A phenylalanine on one of the target's helices offers its greasy ring to a binder, at a site where leucines and an alanine lie among charged and polar side chains. The target is a DNA starvation/stationary phase protection protein from Marispirochaeta, and the binder is a nanobody. All structures and binding changes here are a model's predictions, not measurements.

Target sequence: MTKIEKMAQLVADLNVLNTKFHNLHWNVTGPNFQQLHLLTEASYNDFLEKYDELTERMKMLGKLPPASVKKYLELTKVQELADKEYSAVEVLKNVLEAYKFLKEEFTELRSLADAEGDFVTLALAEGYIGEFDKQIWFVSSMQR

Starting nanobody: EVQLVESGGGLVQAGGSLRLSCVASGITIGNYLMAWYRQPPGNERDWVATIYRSGTAYADSVKGRFTVSRDNAKNTLYLQMNSLEPEDTATYYCWDWKKAIWGQGTLVTVSS

Co-folded model of the target and the binder:
Amino acid sequence: MTKIEKMAQLVADLNVLNTKFHNLHWNVTGPNFQQLHLLTEASYNDFLEKYDELTERMKMLGKLPPASVKKYLELTKVQELADKEYSAVEVLKNVLEAYKFLKEEFTELRSLADAEGDFVTLALAEGYIGEFDKQIWFVSSMQR
Amino acid sequence: EVQLVESGGGLVQAGGSLRLSCVASGITIGNYLMAWYRQPPGNERDWVATIYRSGTAYADSVKGRFTVSRDNAKNTLYLQMNSLEPEDTATYYCWDWKKAIWGQGTLVTVSS
Repeated sequence: MTKIEKMAQLVADLNVLNTKFHNLHWNVTGPNFQQLHLLTEASYNDFLEKYDELTERMKMLGKLPPASVKKYLELTKVQELADKEYSAVEVLKNVLEAYKFLKEEFTELRSLADAEGDFVTLALAEGYIGEFDKQIWFVSSMQR
Repeated sequence: EVQLVESGGGLVQAGGSLRLSCVASGITIGNYLMAWYRQPPGNERDWVATIYRSGTAYADSVKGRFTVSRDNAKNTLYLQMNSLEPEDTATYYCWDWKKAIWGQGTLVTVSS
């Protein structure tokens, strides 16, 4: 997979994760409902911000990014969730899995960017990886 | 760089009130999820309250007694603590979700 193909997939992933986290945000039940309601909202707003930033980076590289829901569903590796209620335990599991997925995928993007000497894309990926790493630590601590 | 500085802790008698402040620099707090945690002596940090642009959330142990708020013009997060109990004795920390950073903490001691 080329760097540009990986970027397009990640743009789709961030967009679809925004929807997935809205599902969790609306449908969380049980203990700590309000905390998780706000946490998932902060996360989906962050995913949307990164989605815009990564899409614009593709434009700066002179590439046409994916820009439609149809295209996102074709490109994404993110698994959607059923339209139902989720317990606090289920929500935390899904939040943790999402951040681990993003860390792994942006680590691959960093490697592809490094191989081409695209240091701006590399720095973007490194910044995201650092943030995801901290969220993995935080959410893992909440499960204990 | 992002920095969080807590203040307003001290010694207070049970039933009393304190207002904690957390002054932020390097971020605009109005755009971020912020939280208060506390660490009782010899224990782990416990979640106390969360604030985001869409609302607030509280741990059951403090609900109705504590109020989290912020003043975006002063870039400051507050925790109003009323009806304090000895069990509220802890070092209180503010937390920035996006950068995952803690302040240095402010000690609250509630005496009988």

Numbering runs sequentially along each chain, without an antibody scheme. At the start, the binder's CDR1 touches the target's L38 and A42, CDR2 reaches from Q34 to N45, and CDR3 meets both the L39 to K50 stretch and the E131 to F138 stretch, which ends in that phenylalanine. Each mutant is made from the best design so far and compared with it.

Would one anticipate weaker predicted binding from T50→V + Y52→I? In the binder's CDR2, T50 rests on the target's L38, while Y52 lies against E41 and A42 and hydrogen-bonds to N45.

Result: Yes, much weaker binding is predicted, and the starting design stays. The model finds no reliable placement for the mutant. Isoleucine lacks tyrosine's reach and hydroxyl, a plausible cause, though T50→V may contribute.

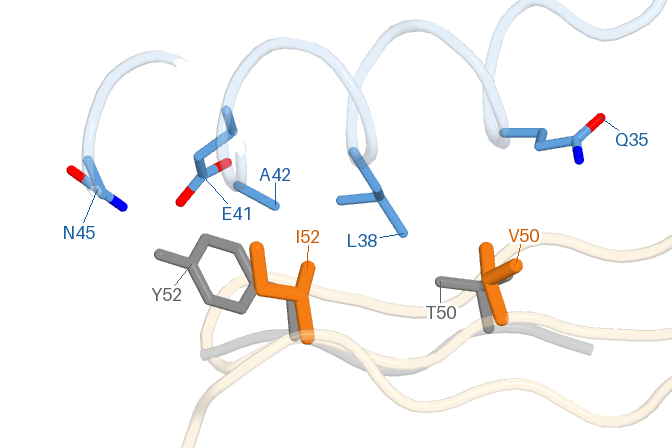
T50→V + Y52→I near the target's L38, E41, A42 and N45, with old side chains gray, new ones orange and target residues blue. Throughout, dashed lines are the polar contacts of just the one model drawn; only those that persist from model to model count as bonds in the text.

Might W97→F be expected to bind more poorly? This CDR3 tryptophan touches the target's L39, A42, S43, D46 and Q135, hydrogen-bonding to Q135 through both side chain and backbone.

Result: No, it is expected to bind better, and F97 is carried forward. Phenylalanine keeps these contacts except D46 and the side-chain hydrogen bond. An aromatic ring seems sufficient here, but the contacts do not explain the gain.

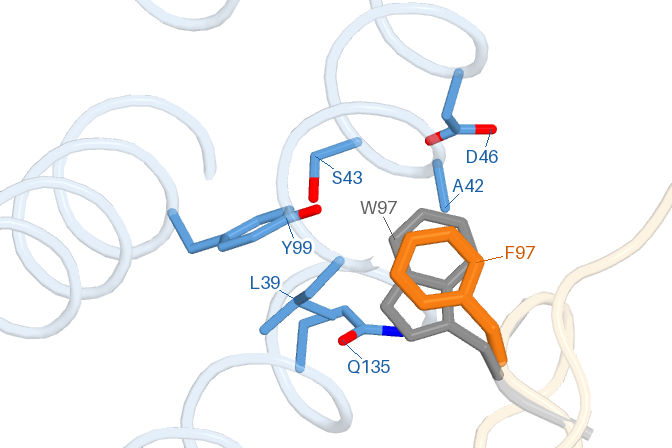
W97→F beside the target's L39, A42, S43, D46 and Q135.

Is the target predicted to be bound less tightly after L33→I + F97→S? The binder's L33, in CDR1, touches the target's L38 and A42, and F97 sits among L39, A42, S43 and Q135.

Result: Yes, far less tightly by prediction, so both are dropped. The docking becomes uncertain. Serine probably leaves the ring's space empty, although isoleucine's different branching could also matter.

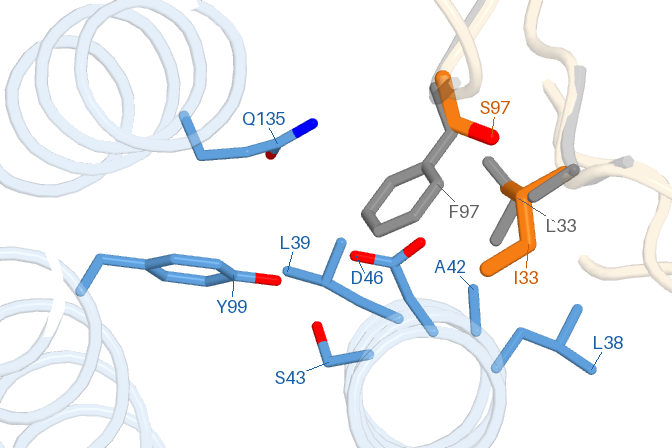
L33→I + F97→S, overlaid on the earlier pose, near the target's L38, L39, A42 and Q135.

What impact does S54→M + W95→V have on computed binding strength? S54 in CDR2 hydrogen-bonds to the target's E41, and W95 in CDR3 leans on F138.

Result: Predicted strength falls sharply, and neither is kept. No dependable complex emerges. Methionine lacks serine's hydroxyl and valine cannot replace a broad ring, so either could be responsible.

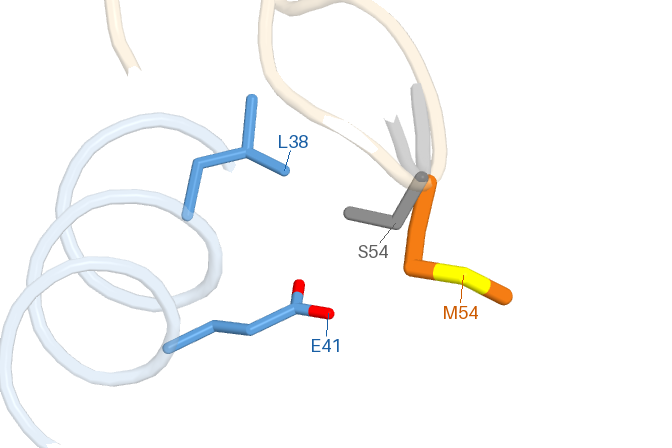
S54→M, overlaid on the earlier pose, beside the target's L38 and E41.

How does R53→H + A100→M compare with the best design so far? R53 in CDR2 now only grazes the target's N45, and A100 in CDR3 touches K134.

Result: It is predicted to bind better, and both mutations are carried forward. H53 hydrogen-bonds to the target's E41, and M100 extends across K134, Q135 and F138. The binder's L33 also gains L39, while its W102 loses the target's W137. Methionine's long nonpolar chain plausibly buries more surface, but the two contributions cannot be separated.

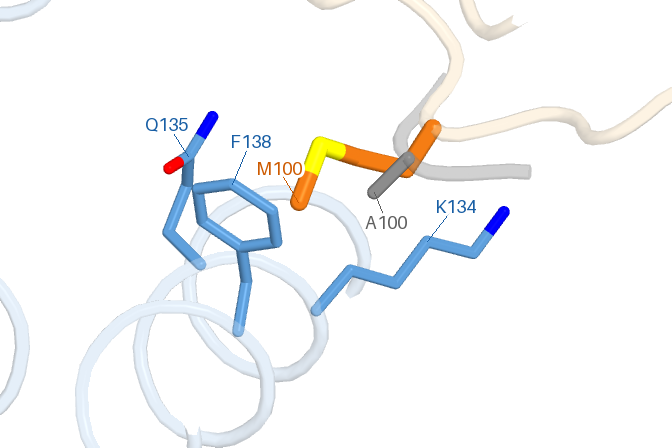
A100→M beside the target's K134, Q135 and F138.

Is A57→V + K99→A a neutral change? A57 in CDR2 sits against the target's Q34, and K99 in CDR3 makes a backbone hydrogen bond to K134.

Result: No, it is predicted to be very detrimental and is discarded. The model cannot place it with confidence. Valine may crowd Q34, or the lost positive charge may matter, since alanine could still make the backbone bond.

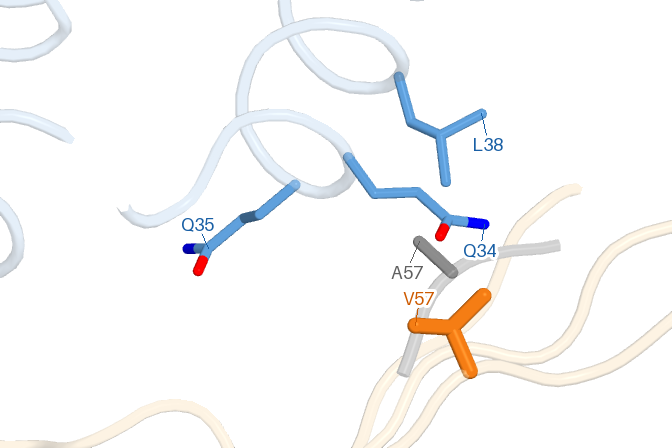
A57→V near the target's Q34, Q35 and L38.

Would one anticipate weaker predicted binding from L33→Q + S54→D? The binder's L33 now touches the target's L38, L39 and A42, and S54 hydrogen-bonds to E41.

Result: Yes, far weaker binding is predicted, and both are left behind. No trustworthy pose is found. Glutamine would bring a polar group to a nonpolar patch, and aspartate a negative charge next to E41; either might hurt.

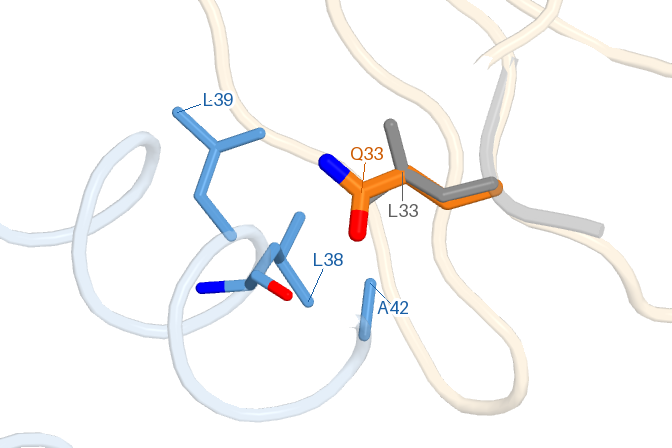
L33→Q, overlaid on the earlier pose, beside the target's L38, L39 and A42.

Might F97→M + K98→F be expected to bind more poorly? The binder's F97 contacts the target's L39, A42, S43 and Q135. Its neighbour K98 forms salt bridges with D46, E49 and E131, close to the like-charged K50.

Result: Yes, much poorer binding is expected, so neither stays. The binder has no settled position. The mutant gives up both the ring at 97 and the charge facing an acidic patch, and either loss could explain this.

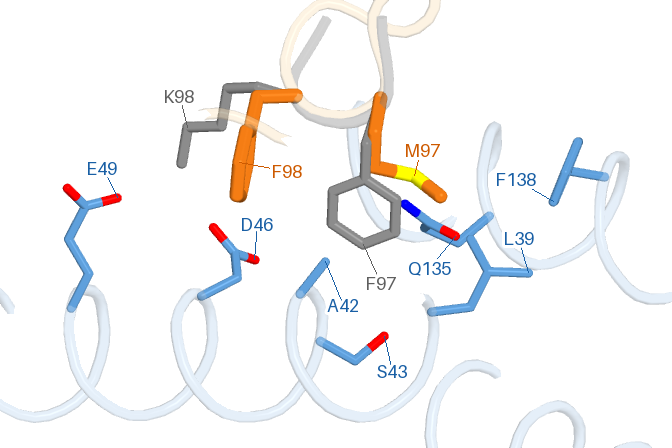
F97→M + K98→F, overlaid on the earlier pose, near the target's L39, A42, D46, E49 and Q135.

Is the target predicted to be bound less tightly after F97→A alone? This mutation trims the ring that touches the target's L39, A42, S43 and Q135 to a methyl group.

Result: Yes, far less tightly as modelled, and it is dropped. Again the docking is unreliable. This single change suggests that position 97 needs bulk to bridge the two stretches of the target.

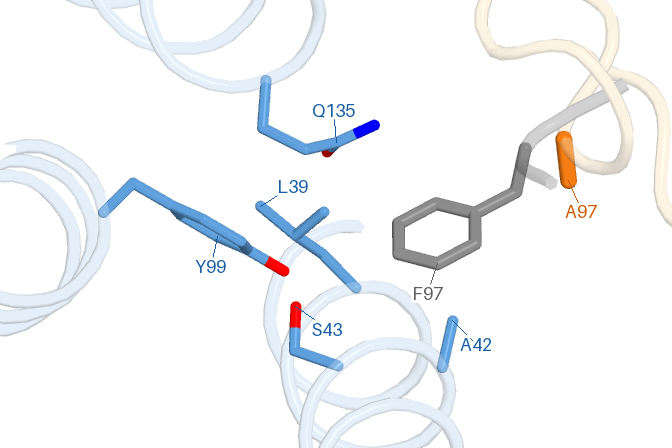
F97→A among the target's L39, A42, S43, Y99 and Q135.

What impact does F97→W have on computed binding strength? It restores the original residue where phenylalanine meets the target's L39, A42, S43 and Q135, now with H53 and M100 in the binder.

Result: Predicted strength increases, and W97 is carried forward. The larger ring gains D46 and gives up L39. The earlier preference is reversed, so the better aromatic may depend on the rest of the binder; the contacts do not show why.

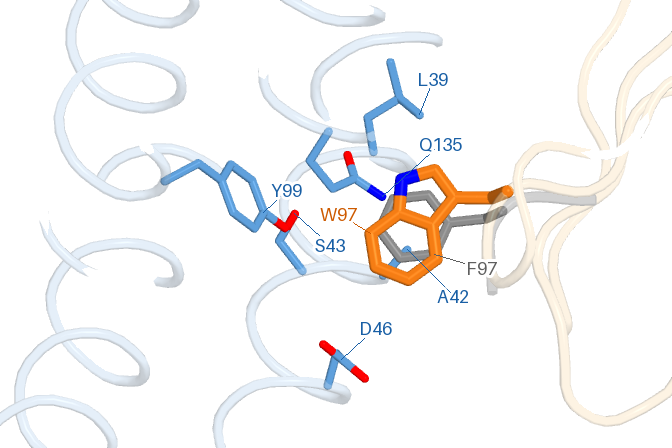
F97→W beside the target's L39, A42, S43, D46 and Q135.

How does H53→K compare with the best design so far? The binder's H53 hydrogen-bonds to the target's E41.

Result: It is predicted to bind about as well, and H53 stays. Lysine only brushes E41 and N45. Meanwhile the binder's S54 gains a backbone hydrogen bond to E41, W97 hydrogen-bonds to Q135, and A57 touches Q35, which may offset the lost bond.

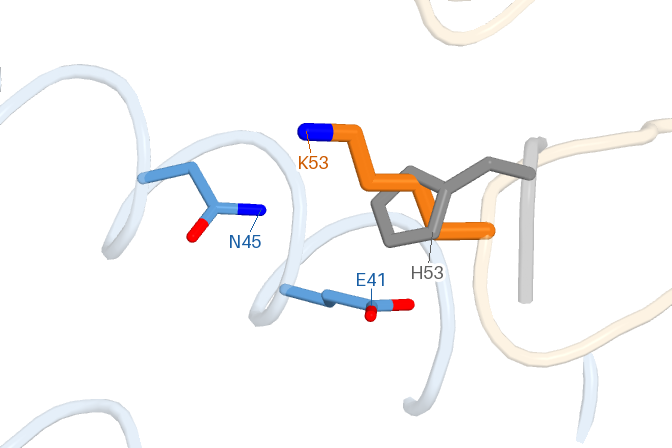
H53→K near the target's E41 and N45.

Is L33→K a neutral change? The binder's leucine nestles against the target's L38, L39 and A42.

Result: No, it is predicted to be highly detrimental, and L33 stays. The model yields no credible complex. Burying a charge against nonpolar side chains is the likely cost.

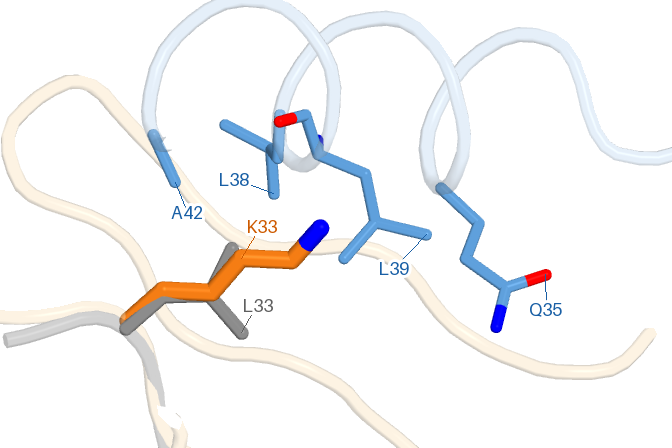
L33→K, overlaid on the earlier pose, beside the target's L38, L39 and A42.

Would one anticipate weaker predicted binding from G30→S? This CDR1 glycine has no lasting contact with the target.

Result: No, comparable binding is predicted, and G30 is retained. Serine also stays clear of the target, which presumably explains the tolerance.

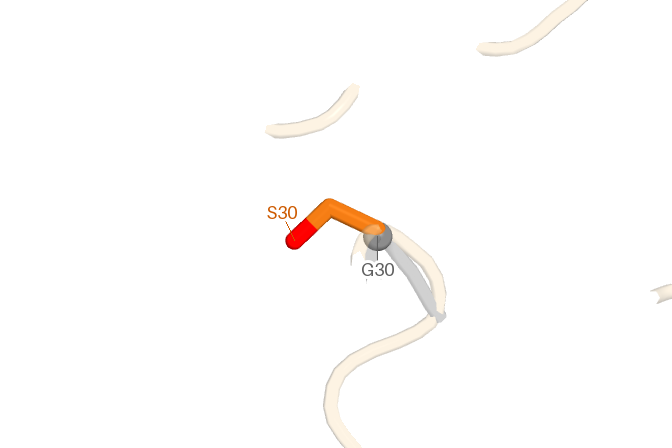
G30→S, with no target residue close enough to be drawn.

Might K98→R + M100→S be expected to bind more poorly? The binder's K98 forms salt bridges with the target's D46 and E131 near K50, and M100 covers K134, Q135 and F138.

Result: Yes, much poorer binding is expected, and both are dropped. R98 makes no consistent contact despite its charge, and S100 reaches only K134. The binder's H53 loses its bond to E41, though W97 gains hydrogen bonds to Q135. Lost salt bridges and lost packing may both contribute.

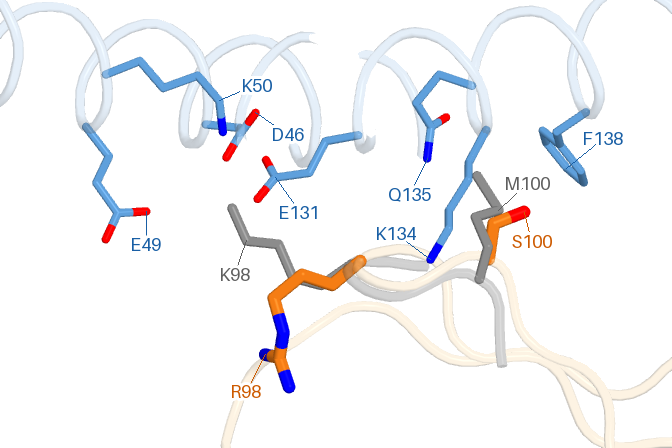
K98→R + M100→S near the target's D46, E131, K134, Q135 and F138.

Is the target predicted to be bound less tightly after H53→K + G55→E? In CDR2, H53 hydrogen-bonds to the target's E41, and G55 scarcely meets L38.

Result: No, more tightly by prediction, and both are carried forward. K53 only skims N45, while E55 lies against L38 despite the nearby like charge of E41. The binder's S54 loses its bond to E41, but in the framework Y37 gains a hydrogen bond to Q35 and W47 gains contact with N32 and Q34. Because H53→K alone changed little, G55→E probably drives the gain, alone or with K53, perhaps through added packing and a shift in seating.

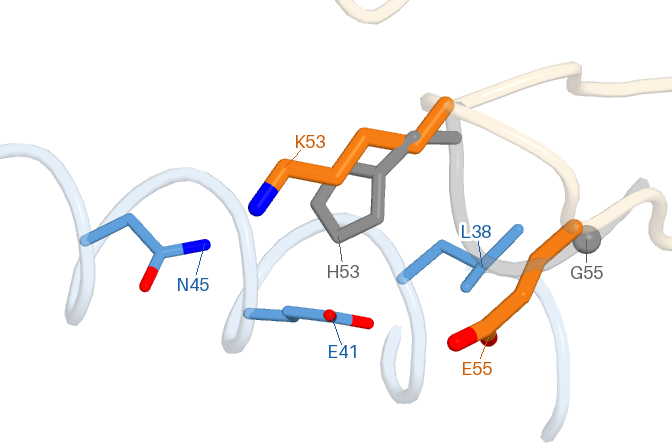
H53→K + G55→E beside the target's L38, E41 and N45.

What impact does Y52→V + K53→Y have on computed binding strength? The binder's Y52 lies on the target's E41 and A42 and hydrogen-bonds to N45, which K53 just grazes.

Result: Predicted strength drops steeply, and neither is kept. V52 touches only L38, and Y53 finds no stable partner. The binder's K98 gains a salt bridge with E49, but W47 loses N32 and Q34, and D60 loses its backbone bond to N32. A tyrosine at 53 apparently cannot stand in for the one at 52.

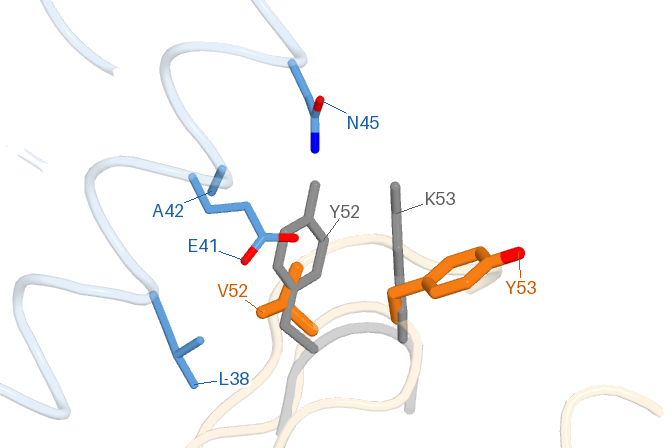
Y52→V + K53→Y near the target's L38, E41, A42 and N45.

How does L33→I + W95→E compare with the best design so far? The binder's L33 touches the target's L38, L39 and A42, and W95 rests on L39 and F138.

Result: It is predicted to bind far worse and is discarded. No convincing arrangement is found. Glutamate would set a charge against a greasy surface, though isoleucine may share the blame.

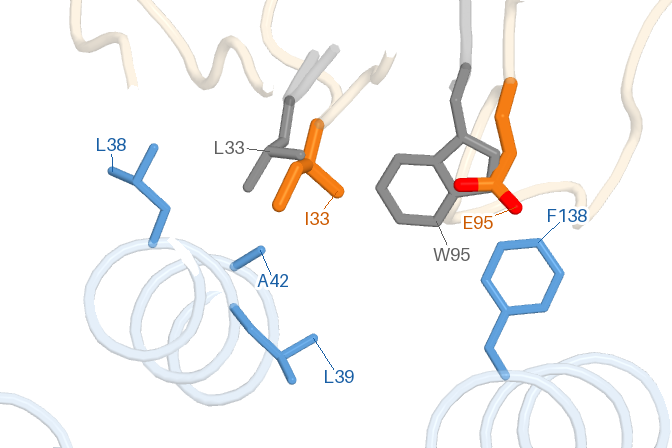
L33→I + W95→E near the target's L38, L39, A42 and F138.

The best design overall is the H53→K + G55→E mutant, which differs from the start by R53→K + G55→E + A100→M. It is predicted to bind far better than the starting nanobody, with a confidently modelled interface.

Final sequence: EVQLVESGGGLVQAGGSLRLSCVASGITIGNYLMAWYRQPPGNERDWVATIYKSETAYADSVKGRFTVSRDNAKNTLYLQMNSLEPEDTATYYCWDWKKMIWGQGTLVTVSS

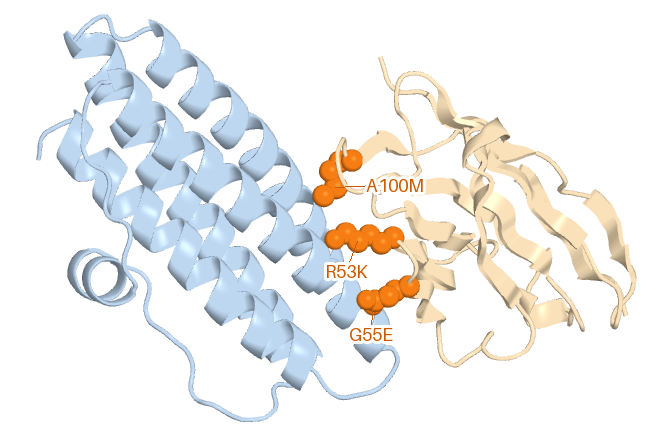
The whole final complex, with the target pale blue, the binder pale orange and side chains that differ from the start as orange spheres.

For this target, the predictions favor nonpolar cover over its L38, L39, A42 and F138. The binder supplies this with leucine at 33, tryptophan at 95, an aromatic ring at 97 and methionine at 100. Tryptophan suits 97 in the final setting, although phenylalanine led in the starting one.

Around that core, they favor the binder's Y52 reaching the target's N45, K98 pairing with D46, and E55 lying on L38, with framework residues Y37, W47 and D60 meeting the N32 to Q35 region. There is some freedom at binder position 30, and between histidine and lysine at 53.

The clearest things to avoid are a lysine at 33 and a tiny side chain at 97. Replacing Y52, W95 or K98, shrinking M100, or altering T50, S54, A57 or K99 also accompanies large predicted losses, but only in paired mutants, so those cautions are less certain.